# Mutating a nanobody against a bacterial C40 family peptidase

The target was a bacterial C40 family peptidase, or possibly one domain of it.

Target sequence: MGDLPAWAAEYVGLPFRPHGRGPDGYDCWGLVRRVLAERWGVDLPGYDGRYATVTDPRIAETIEAEARAWRRVDPAEARPGDVVVLRVLSLPLHTGVLVAPPAFLHVMEGVDSVIDRLDRAHWARRIVGVYRHAALA

Starting nanobody (numbered sequentially, not by an antibody scheme): QVQLVESGGGLVQAGGTLKLSCAASGSTYRLVYMAWYRQAPGKQRELVASIFVSGSTDYADSVKGRFTISKDNAENTLYLRMNSLKPEDTAVYYCKASEARYGEAIIYWGQGTQVTVSS

Predicted complex (target, then binder):
């Protein structure tokens, strides 16, 4: 695991849109879907209407319900393309994709997409899980 | 630096119960993940159960419903309660703890504690 991959910059500065699946804006899951599709050729479910990033904090339960598609990994063993689920307030409602662990890409309401770091105290304390899609294994 | 010390292993008959402990000491504030692994002779070390700093847990299929992982944050101690033990659970059990630090991830291992389940 080394420097940030050059392709990661392509995903910085994308606008947030509730339920956004692109190209004019993304919610947290929409951005993860785009990155895995473009970088790893993995077509993740959209969870259209069944997951609401604003009102339904169930992204962790959605991933875990597809246990054959995902496995949990130790954050210290994370790899590019792994998905992190983070607790915002008291709810596990936020996702991002590891681009160069501990660096991850995500987008939140009111902020364009950025690369952030899991080893900063703010995020480290909020890790609900790190998940690897079966197609990446 | 973190040190992990396991205890609670021993010899037990099939169907019995054991509770393993892993005391974590040192600079534990950056730990994001703890887990129990086990290794039987001639086999690779395998994950048994894990717990994230958020409290989220996971279990290997072979132990679901029989084993319970928990953590006492005040004492920095990880536990594994093992019920309905089978001879197939015989292994050295290791405590693992991890930091997700910039540059190089840090993984700590204990020395292990032997669990032997007689048939």
């Amino acid at each position: 695991m080394g420097d940030l991959p050059a392709w990661a910059a392509e995903y910085v500065g994308l606008p947030f849109r509730p339920h956004g699946r692109g190209p004019d804006g993304y919610d947290c899951w929409g951005l993860v879907r785009r990155v895995l599709a473009e970088r790893w050729g993995v077509d993740l479910p959209g969870y259209d209407g069944r997951y609401a990033t604003v009102t339904d904090p169930r992204i962790a339960e959605t991933i875990e319900a597809e246990a054959r598609a995902w496995r949990r990994v130790d954050p210290a063993e994370a790899r590019p393309g792994d998905v992190v689920v983070l607790r915002v307030l008291s709810l596990p409602l936020h996702t991002g994709v590891l681009v160069a662990p501990p660096a991850f890409l995500h987008v939140m309401e009111g902020v364009d997409s950025v690369i952030d770091r899991l080893d900063r105290a703010h995020w480290a304390r909020r890790i609900v899980g790190v998940y690897r899609h079966a197609a990446l294994a | 630096q973190v040190q992990l010390v396991e205890s609670g292993g021993g010899l037990v008959q099939a169907g019995g119960t054991l509770k393993l402990s892993c005391a974590a000491s040192g600079s534990t504030y950056r730990l994001v993940y703890m887990a129990w692994y086990r290794q039987a002779p001639g086999k690779q070390r395998e994950l048994v159960a894990s717990i994230f700093v958020s409290g989220s847990t996971d279990y290997a299929d072979s132990v679901k419903g029989r084993f319970t992982i928990s953590k006492d944050n005040a004492e920095n101690t990880l536990y594994l309660r093992m019920n309905s033990l089978k001879p197939e659970d015989t292994a050295v059990y290791y405590c693992k703890a991890s930091e997700a630090r910039y540059g190089e991830a840090i993984i700590y291992w204990g020395q292990g504690t032997q669990v032997t389940v007689s048939s």

All structures and binding effects described here were computed, and none was measured.

## Round 1: Ser54Ala

Ser54Ala, in the nanobody's CDR2, improved predicted binding over the starting design. Serine had hydrogen-bonded to the backbone of target Ile127 and rested against Val128. Alanine kept the Val128 contact and bonded to Ile127 through its own backbone, while neighbouring binder Val53 also reached Ile127. The hydroxyl was apparently dispensable where the main chains could pair directly. This variant became the baseline.

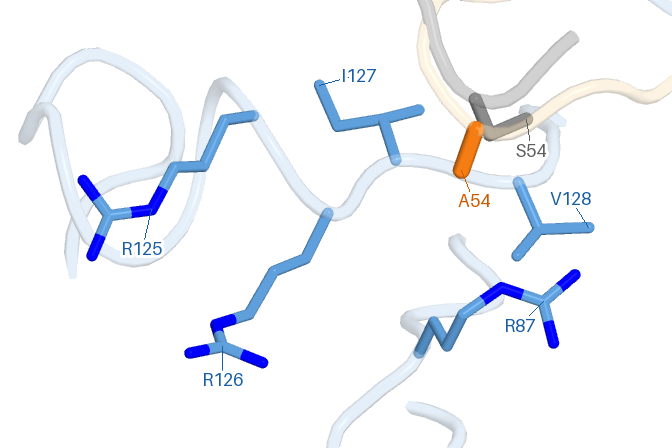
Ser54Ala near target Ile127 and Val128, with the old side chain gray, the new one orange and target residues blue. In every panel, a dashed line is a polar contact in that particular model; the text counts only contacts that most of the models share.

## Round 2: Phe52Leu

With Phe52Leu, in CDR2, the nanobody was expected to be a much weaker binder. Phenylalanine had lain against target Arg72, Pro75, Val128 and Gly129, whereas the leucine variant could not be placed reliably. A smaller, branched side chain probably could not cover this patch as a flat ring did. Phe52 stayed.

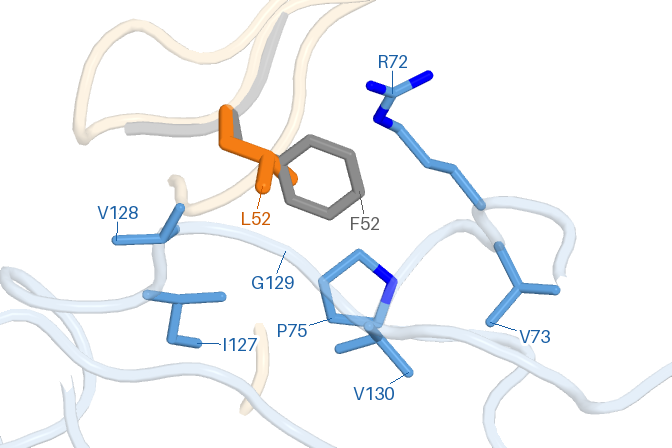
Phe52Leu overlaid on the earlier design's pose, with target Arg72, Pro75, Val128 and Gly129.

## Round 3: Ser56Asp+Ala100Tyr

Predicted binding improved with Ser56Asp+Ala100Tyr. In CDR3, Ala100 had touched only target Asp119. Tyrosine extended to Pro75, Pro102, Leu118 and Ile127 as well, and hydrogen-bonded to the Pro75 backbone. In CDR2, Asp56 gave up serine's hydrogen bond to target Arg72 and its Val128 contact, and sat near the like-charged Glu64.

Tyrosine's wider coverage was a plausible source of the gain, but the mutations were not tested separately. Both entered the baseline.

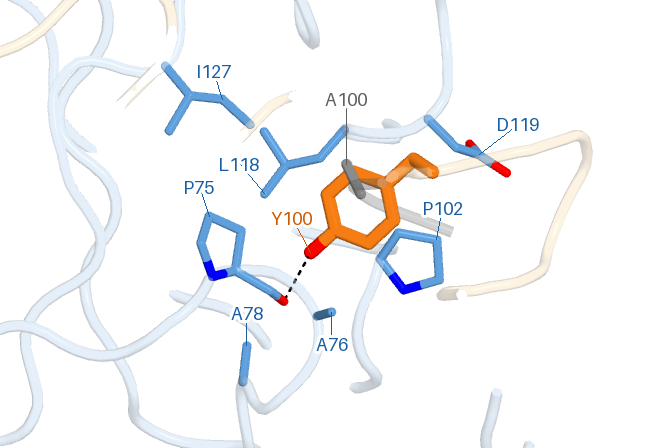
Ala100Tyr with target Pro75, Pro102, Leu118, Asp119 and Ile127.

## Round 4: Val53Ser

The CDR2 mutation Val53Ser was expected to make a stronger binder. Valine had leaned on target Arg125 and Ile127. Serine kept the Arg125 contact and hydrogen-bonded to the backbones of Ala124 and Ile127, suggesting that a small polar group suited this exposed main chain.

Ser53 was carried forward. In the new baseline, binder Asp56 was clear of target Glu64 and formed a salt bridge with Arg87.

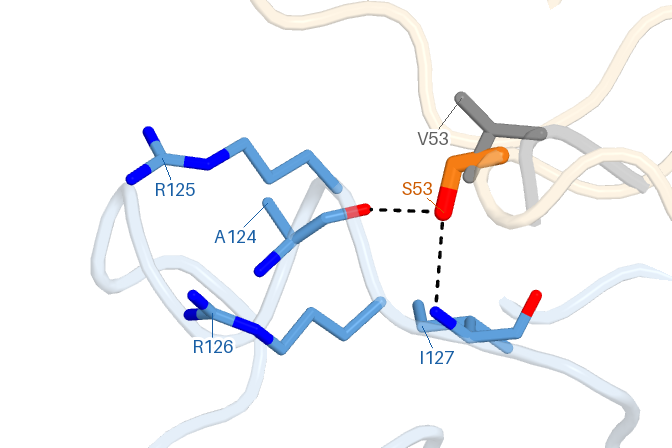
Val53Ser with target Ala124, Arg125 and Ile127.

## Round 5: Ala54Ile+Gly103Val

Ala54Ile+Gly103Val sharply reduced predicted binding. Ile54 reached target Arg87 but lost alanine's backbone pairing with Ile127. Nearby, binder Ser53 lost its bond to Ile127, and Asp56 its salt bridge. In CDR3, Val103 kept glycine's backbone bond to target Asp119 and added contacts with Met1 and Arg117. The lost bonds pointed to crowding at position 54, though neither mutation was isolated. Both were dropped.

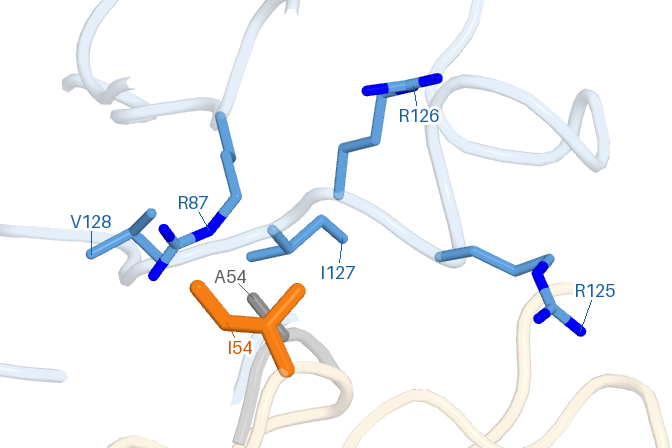
Ala54Ile with target Arg87, Arg126, Ile127 and Val128.

## Round 6: Thr57Ser+Ala105Leu

The Thr57Ser+Ala105Leu variant was expected to be a far weaker binder. In CDR2, Ser57 preserved threonine's backbone hydrogen bond to target Arg72. In CDR3, Leu105 kept alanine's contact with target Ala76 and added Pro101, while binder Tyr100 shifted from Ala76 toward Leu118. These modest changes did not explain so large a loss, and the baseline stood.

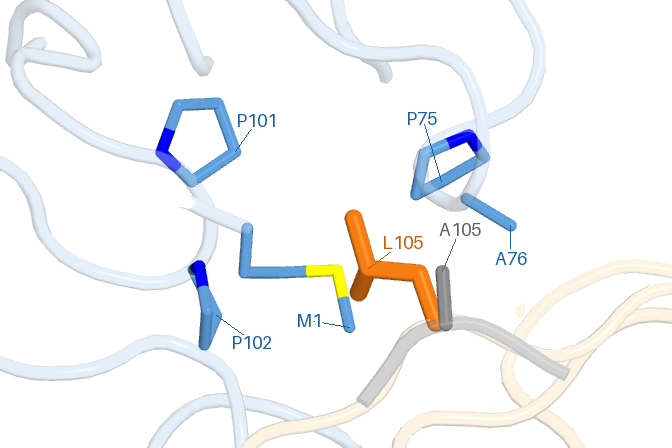
Ala105Leu with target Ala76 and Pro101.

## Round 7: Tyr102His

Tyr102His left predicted binding essentially unchanged. Either ring at this CDR3 position only grazed target Asp119, so the side chain probably contributed little to the baseline's interface. Tyrosine was retained.

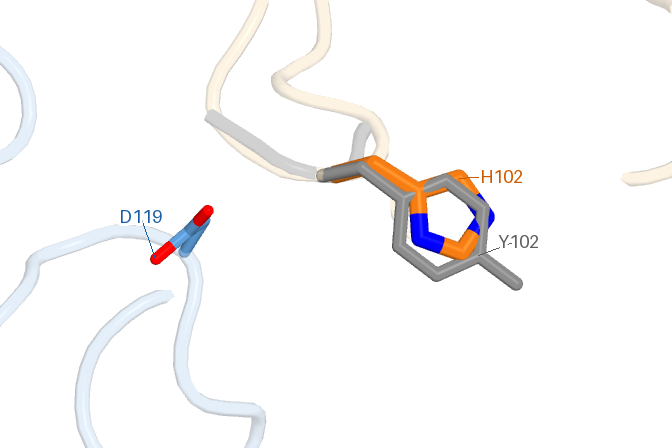
Tyr102His beside target Asp119.

## Round 8: Phe52Trp

Predicted binding was reduced by Phe52Trp. Tryptophan kept phenylalanine's contacts with target Arg72, Pro75, Ile127, Val128 and Gly129 and added Val130, so lost contacts at this position were not the explanation. Together with the leucine result, this suggested a site fitted to a phenyl ring, where extra bulk was no advantage. The mutation was discarded.

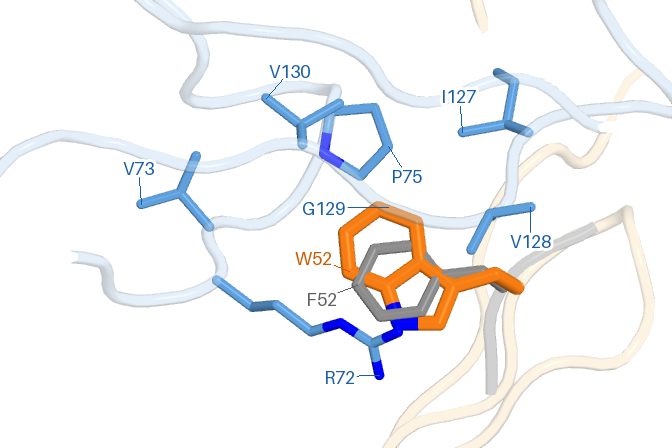
Phe52Trp with target Arg72, Pro75 and Ile127 through Val130.

## Round 9: Tyr100Arg

Tyr100Arg gave a nanobody expected to be a weaker binder. Tyrosine had hydrogen-bonded to the target's Pro75 backbone and contacted Pro75, Ala76, Pro102 and Asp119. Arginine bonded to the backbones of Ala76 and Pro101 instead, and left Pro75 and Asp119. A charged group may have been a poor exchange for nonpolar packing between prolines. Tyr100 remained.

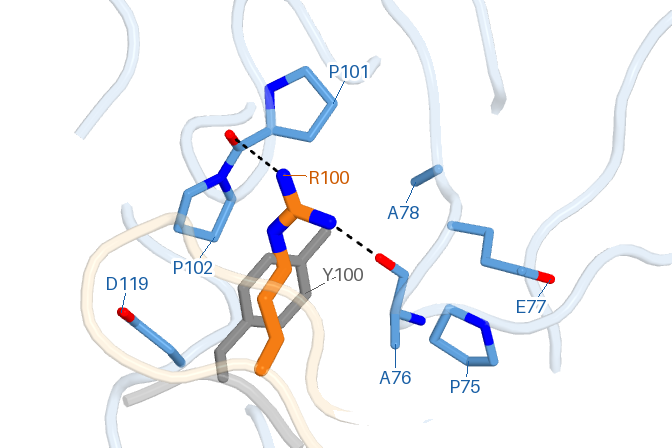
Tyr100Arg with target Pro75, Ala76, Pro101, Pro102 and Asp119.

## Round 10: Tyr100Phe

With Tyr100Phe, predicted binding was about the same. Removing the hydroxyl removed the hydrogen bond to target Pro75, but the ring still met Pro75, Ala76, Pro102 and Asp119. Packing therefore seemed to matter more than that bond. The baseline kept tyrosine.

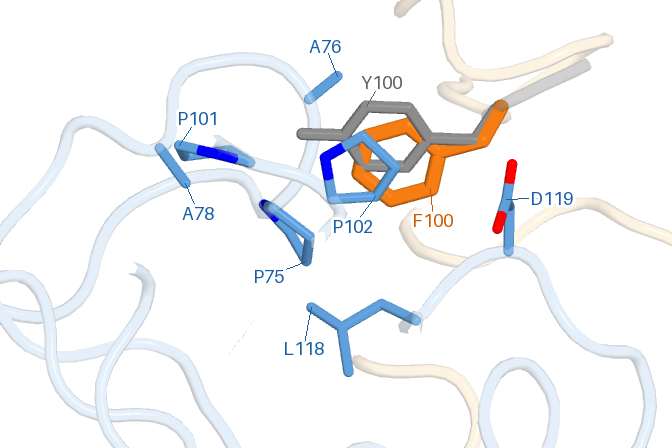
Tyr100Phe with target Pro75, Ala76, Pro102 and Asp119.

## Round 11: Asp56Leu

A large reduction in predicted binding followed Asp56Leu. Aspartate had paired with target Arg87 and touched Val128, and the leucine variant yielded no dependable model of the complex. Leucine could neither form the salt bridge nor hydrogen-bond as the original serine had, which suggested that this charged neighbourhood needed a polar partner. Asp56 was kept.

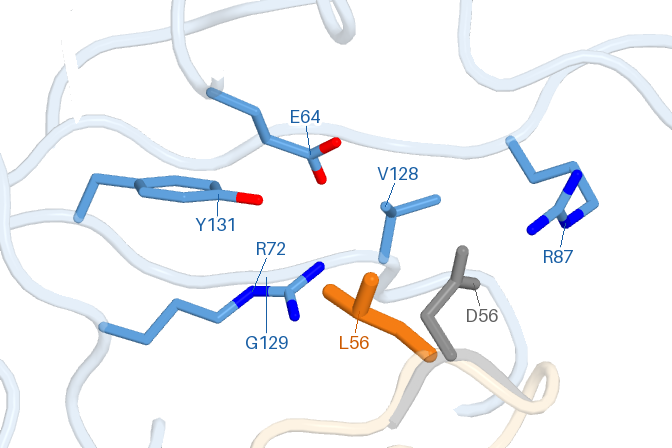
Asp56Leu overlaid on the earlier design's pose, with target Glu64, Arg72, Arg87 and Val128.

## Round 12: Asp58Arg+Ala105Tyr

Asp58Arg+Ala105Tyr was expected to produce a much weaker binder. Asp58, at the end of CDR2, had rested against target Arg72, and Ala105 against Ala76. The variant's position on the target was uncertain. Repulsion between arginines or excess bulk at position 105 could have been responsible, and the pair could not distinguish them. Neither mutation was adopted.

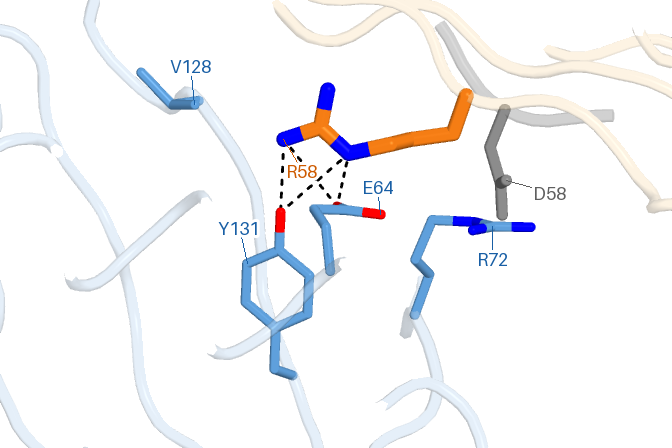
Asp58Arg with target Glu64, Arg72, Val128 and Tyr131.

## Round 13: Tyr100Met

Predicted binding held roughly steady with Tyr100Met. Methionine lost tyrosine's hydrogen bond and its contacts with target Ala76 and Asp119, but still met Pro75 and Pro102 and reached Leu118. Alongside phenylalanine and arginine, it suggested that this site favored a sizeable, uncharged side chain, aromatic or not. The baseline did not change.

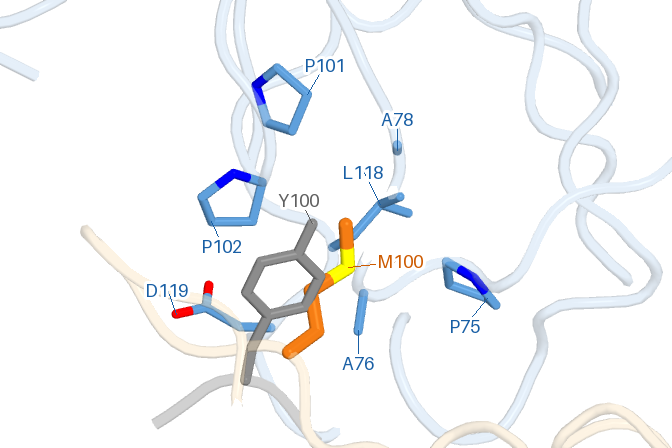
Tyr100Met with target Pro75, Pro102 and Leu118.

## Round 14: Ala54Trp+Ser98Lys

Under Ala54Trp+Ser98Lys, predicted binding was greatly reduced. Ala54 had fitted against target Arg126, Ile127 and Val128, while Ser98 in CDR3 had hydrogen-bonded to Asp74. No trustworthy arrangement emerged for the variant. Tryptophan may have obstructed the backbone pairing, or lysine may have been too long for serine's place despite its complementary charge. Both were set aside.

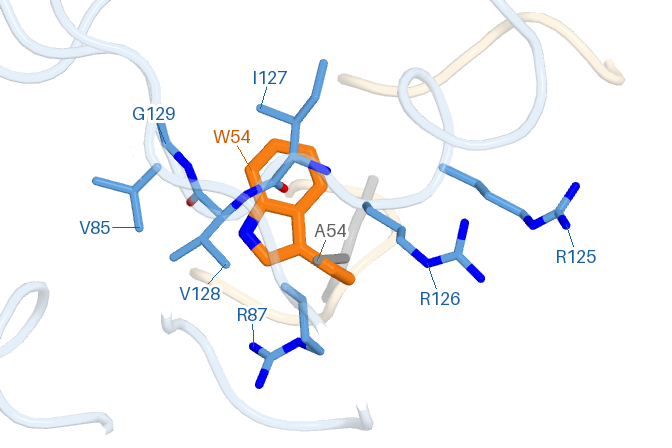
Ala54Trp overlaid on the earlier design's pose, with target Arg87, Arg126, Ile127 and Val128.

## Round 15: Tyr33Phe

The CDR1 mutation Tyr33Phe made no clear difference to predicted binding. Both rings lay against target Asp74 and Pro75, so the hydroxyl appeared to add little. Tyr33 stayed in the baseline.

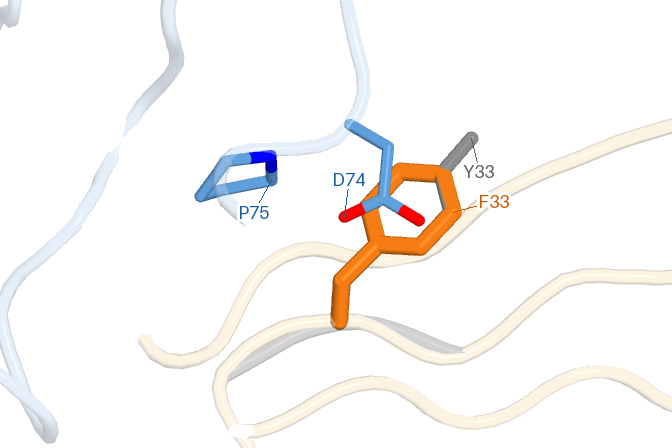
Tyr33Phe with target Asp74 and Pro75.

## Round 16: Ser53Lys

With Ser53Lys, the design was expected to be a far weaker binder. Lysine still touched target Arg125 but lost serine's hydrogen bonds to Ala124 and Ile127, and binder Ala54 lost side contacts with Arg126 and Ile127. Like valine, lysine lacked a short hydroxyl to meet the backbone, and its length and positive charge probably suited this arginine-rich stretch poorly. Serine was retained.

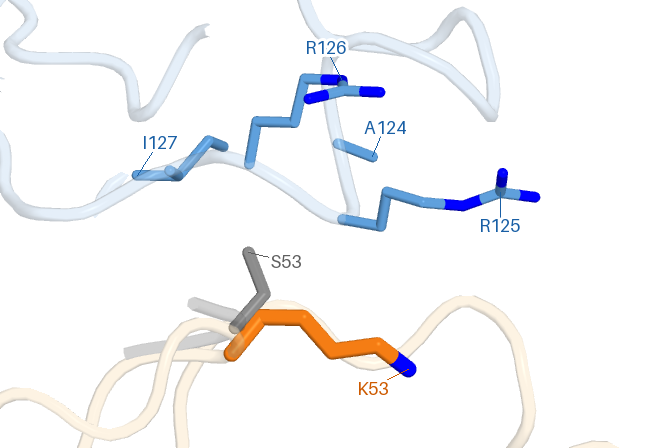
Ser53Lys with target Ala124, Arg125, Arg126 and Ile127.

## Round 17: Gly103Arg

Gly103Arg left predicted binding about unchanged. The backbone hydrogen bond to target Asp119 survived, although the new side chain lay near the like-charged Arg117. This tolerance strengthened the suspicion that Ile54 had caused the loss in round 5, without establishing it, since valine constrains a backbone differently from arginine. Gly103 was kept.

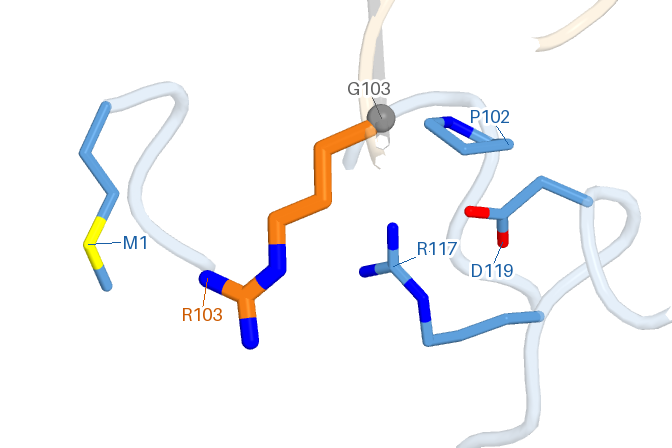
Gly103Arg with target Arg117 and Asp119.

## What the predictions favored

The best design was the baseline from round 4, carrying Val53Ser+Ser54Ala+Ser56Asp+Ala100Tyr. It was expected to be a much stronger binder than the starting nanobody, and its interface was modelled with confidence.

Final sequence: QVQLVESGGGLVQAGGTLKLSCAASGSTYRLVYMAWYRQAPGKQRELVASIFSAGDTDYADSVKGRFTISKDNAENTLYLRMNSLKPEDTAVYYCKASEYRYGEAIIYWGQGTQVTVSS

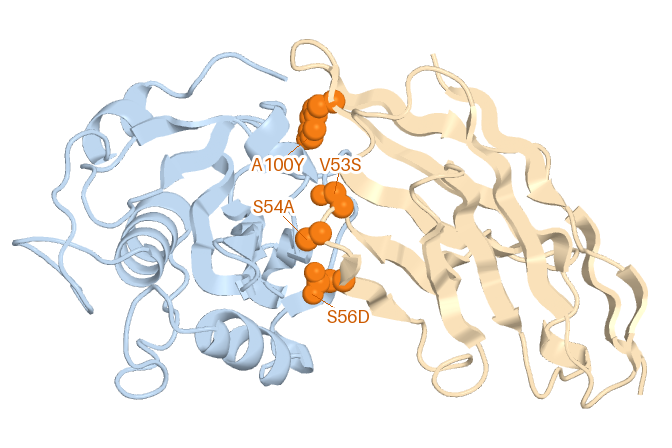
The final complex, with the target pale blue, the binder pale orange and side chains that differ from the start as orange spheres.

The predictions favored a closely fitted CDR2: phenylalanine at 52 over target Pro75 and Ile127 through Gly129, serine at 53 to bond with the target backbone, alanine at 54 for main-chain pairing, and aspartate at 56 facing target Arg87. In CDR3, they favored a large, uncharged residue at 100 against target Pro75 and Pro102, with tyrosine, phenylalanine and methionine about equal.

Binder Lys96 formed salt bridges with target Asp74 and Glu77, and binder Val32 and Ile107 added packing, but none of these was varied. Binder positions 33, 102 and 103 tolerated the single mutations tried.

The predictions argued against leucine or tryptophan at 52, lysine at 53, leucine at 56 and arginine at 100. Larger residues at 54 and 105, and the mutations at 57, 58 and 98, also warranted caution, although they were tested only in pairs. Across this surface, matching size and polarity was favored over simply adding contacts.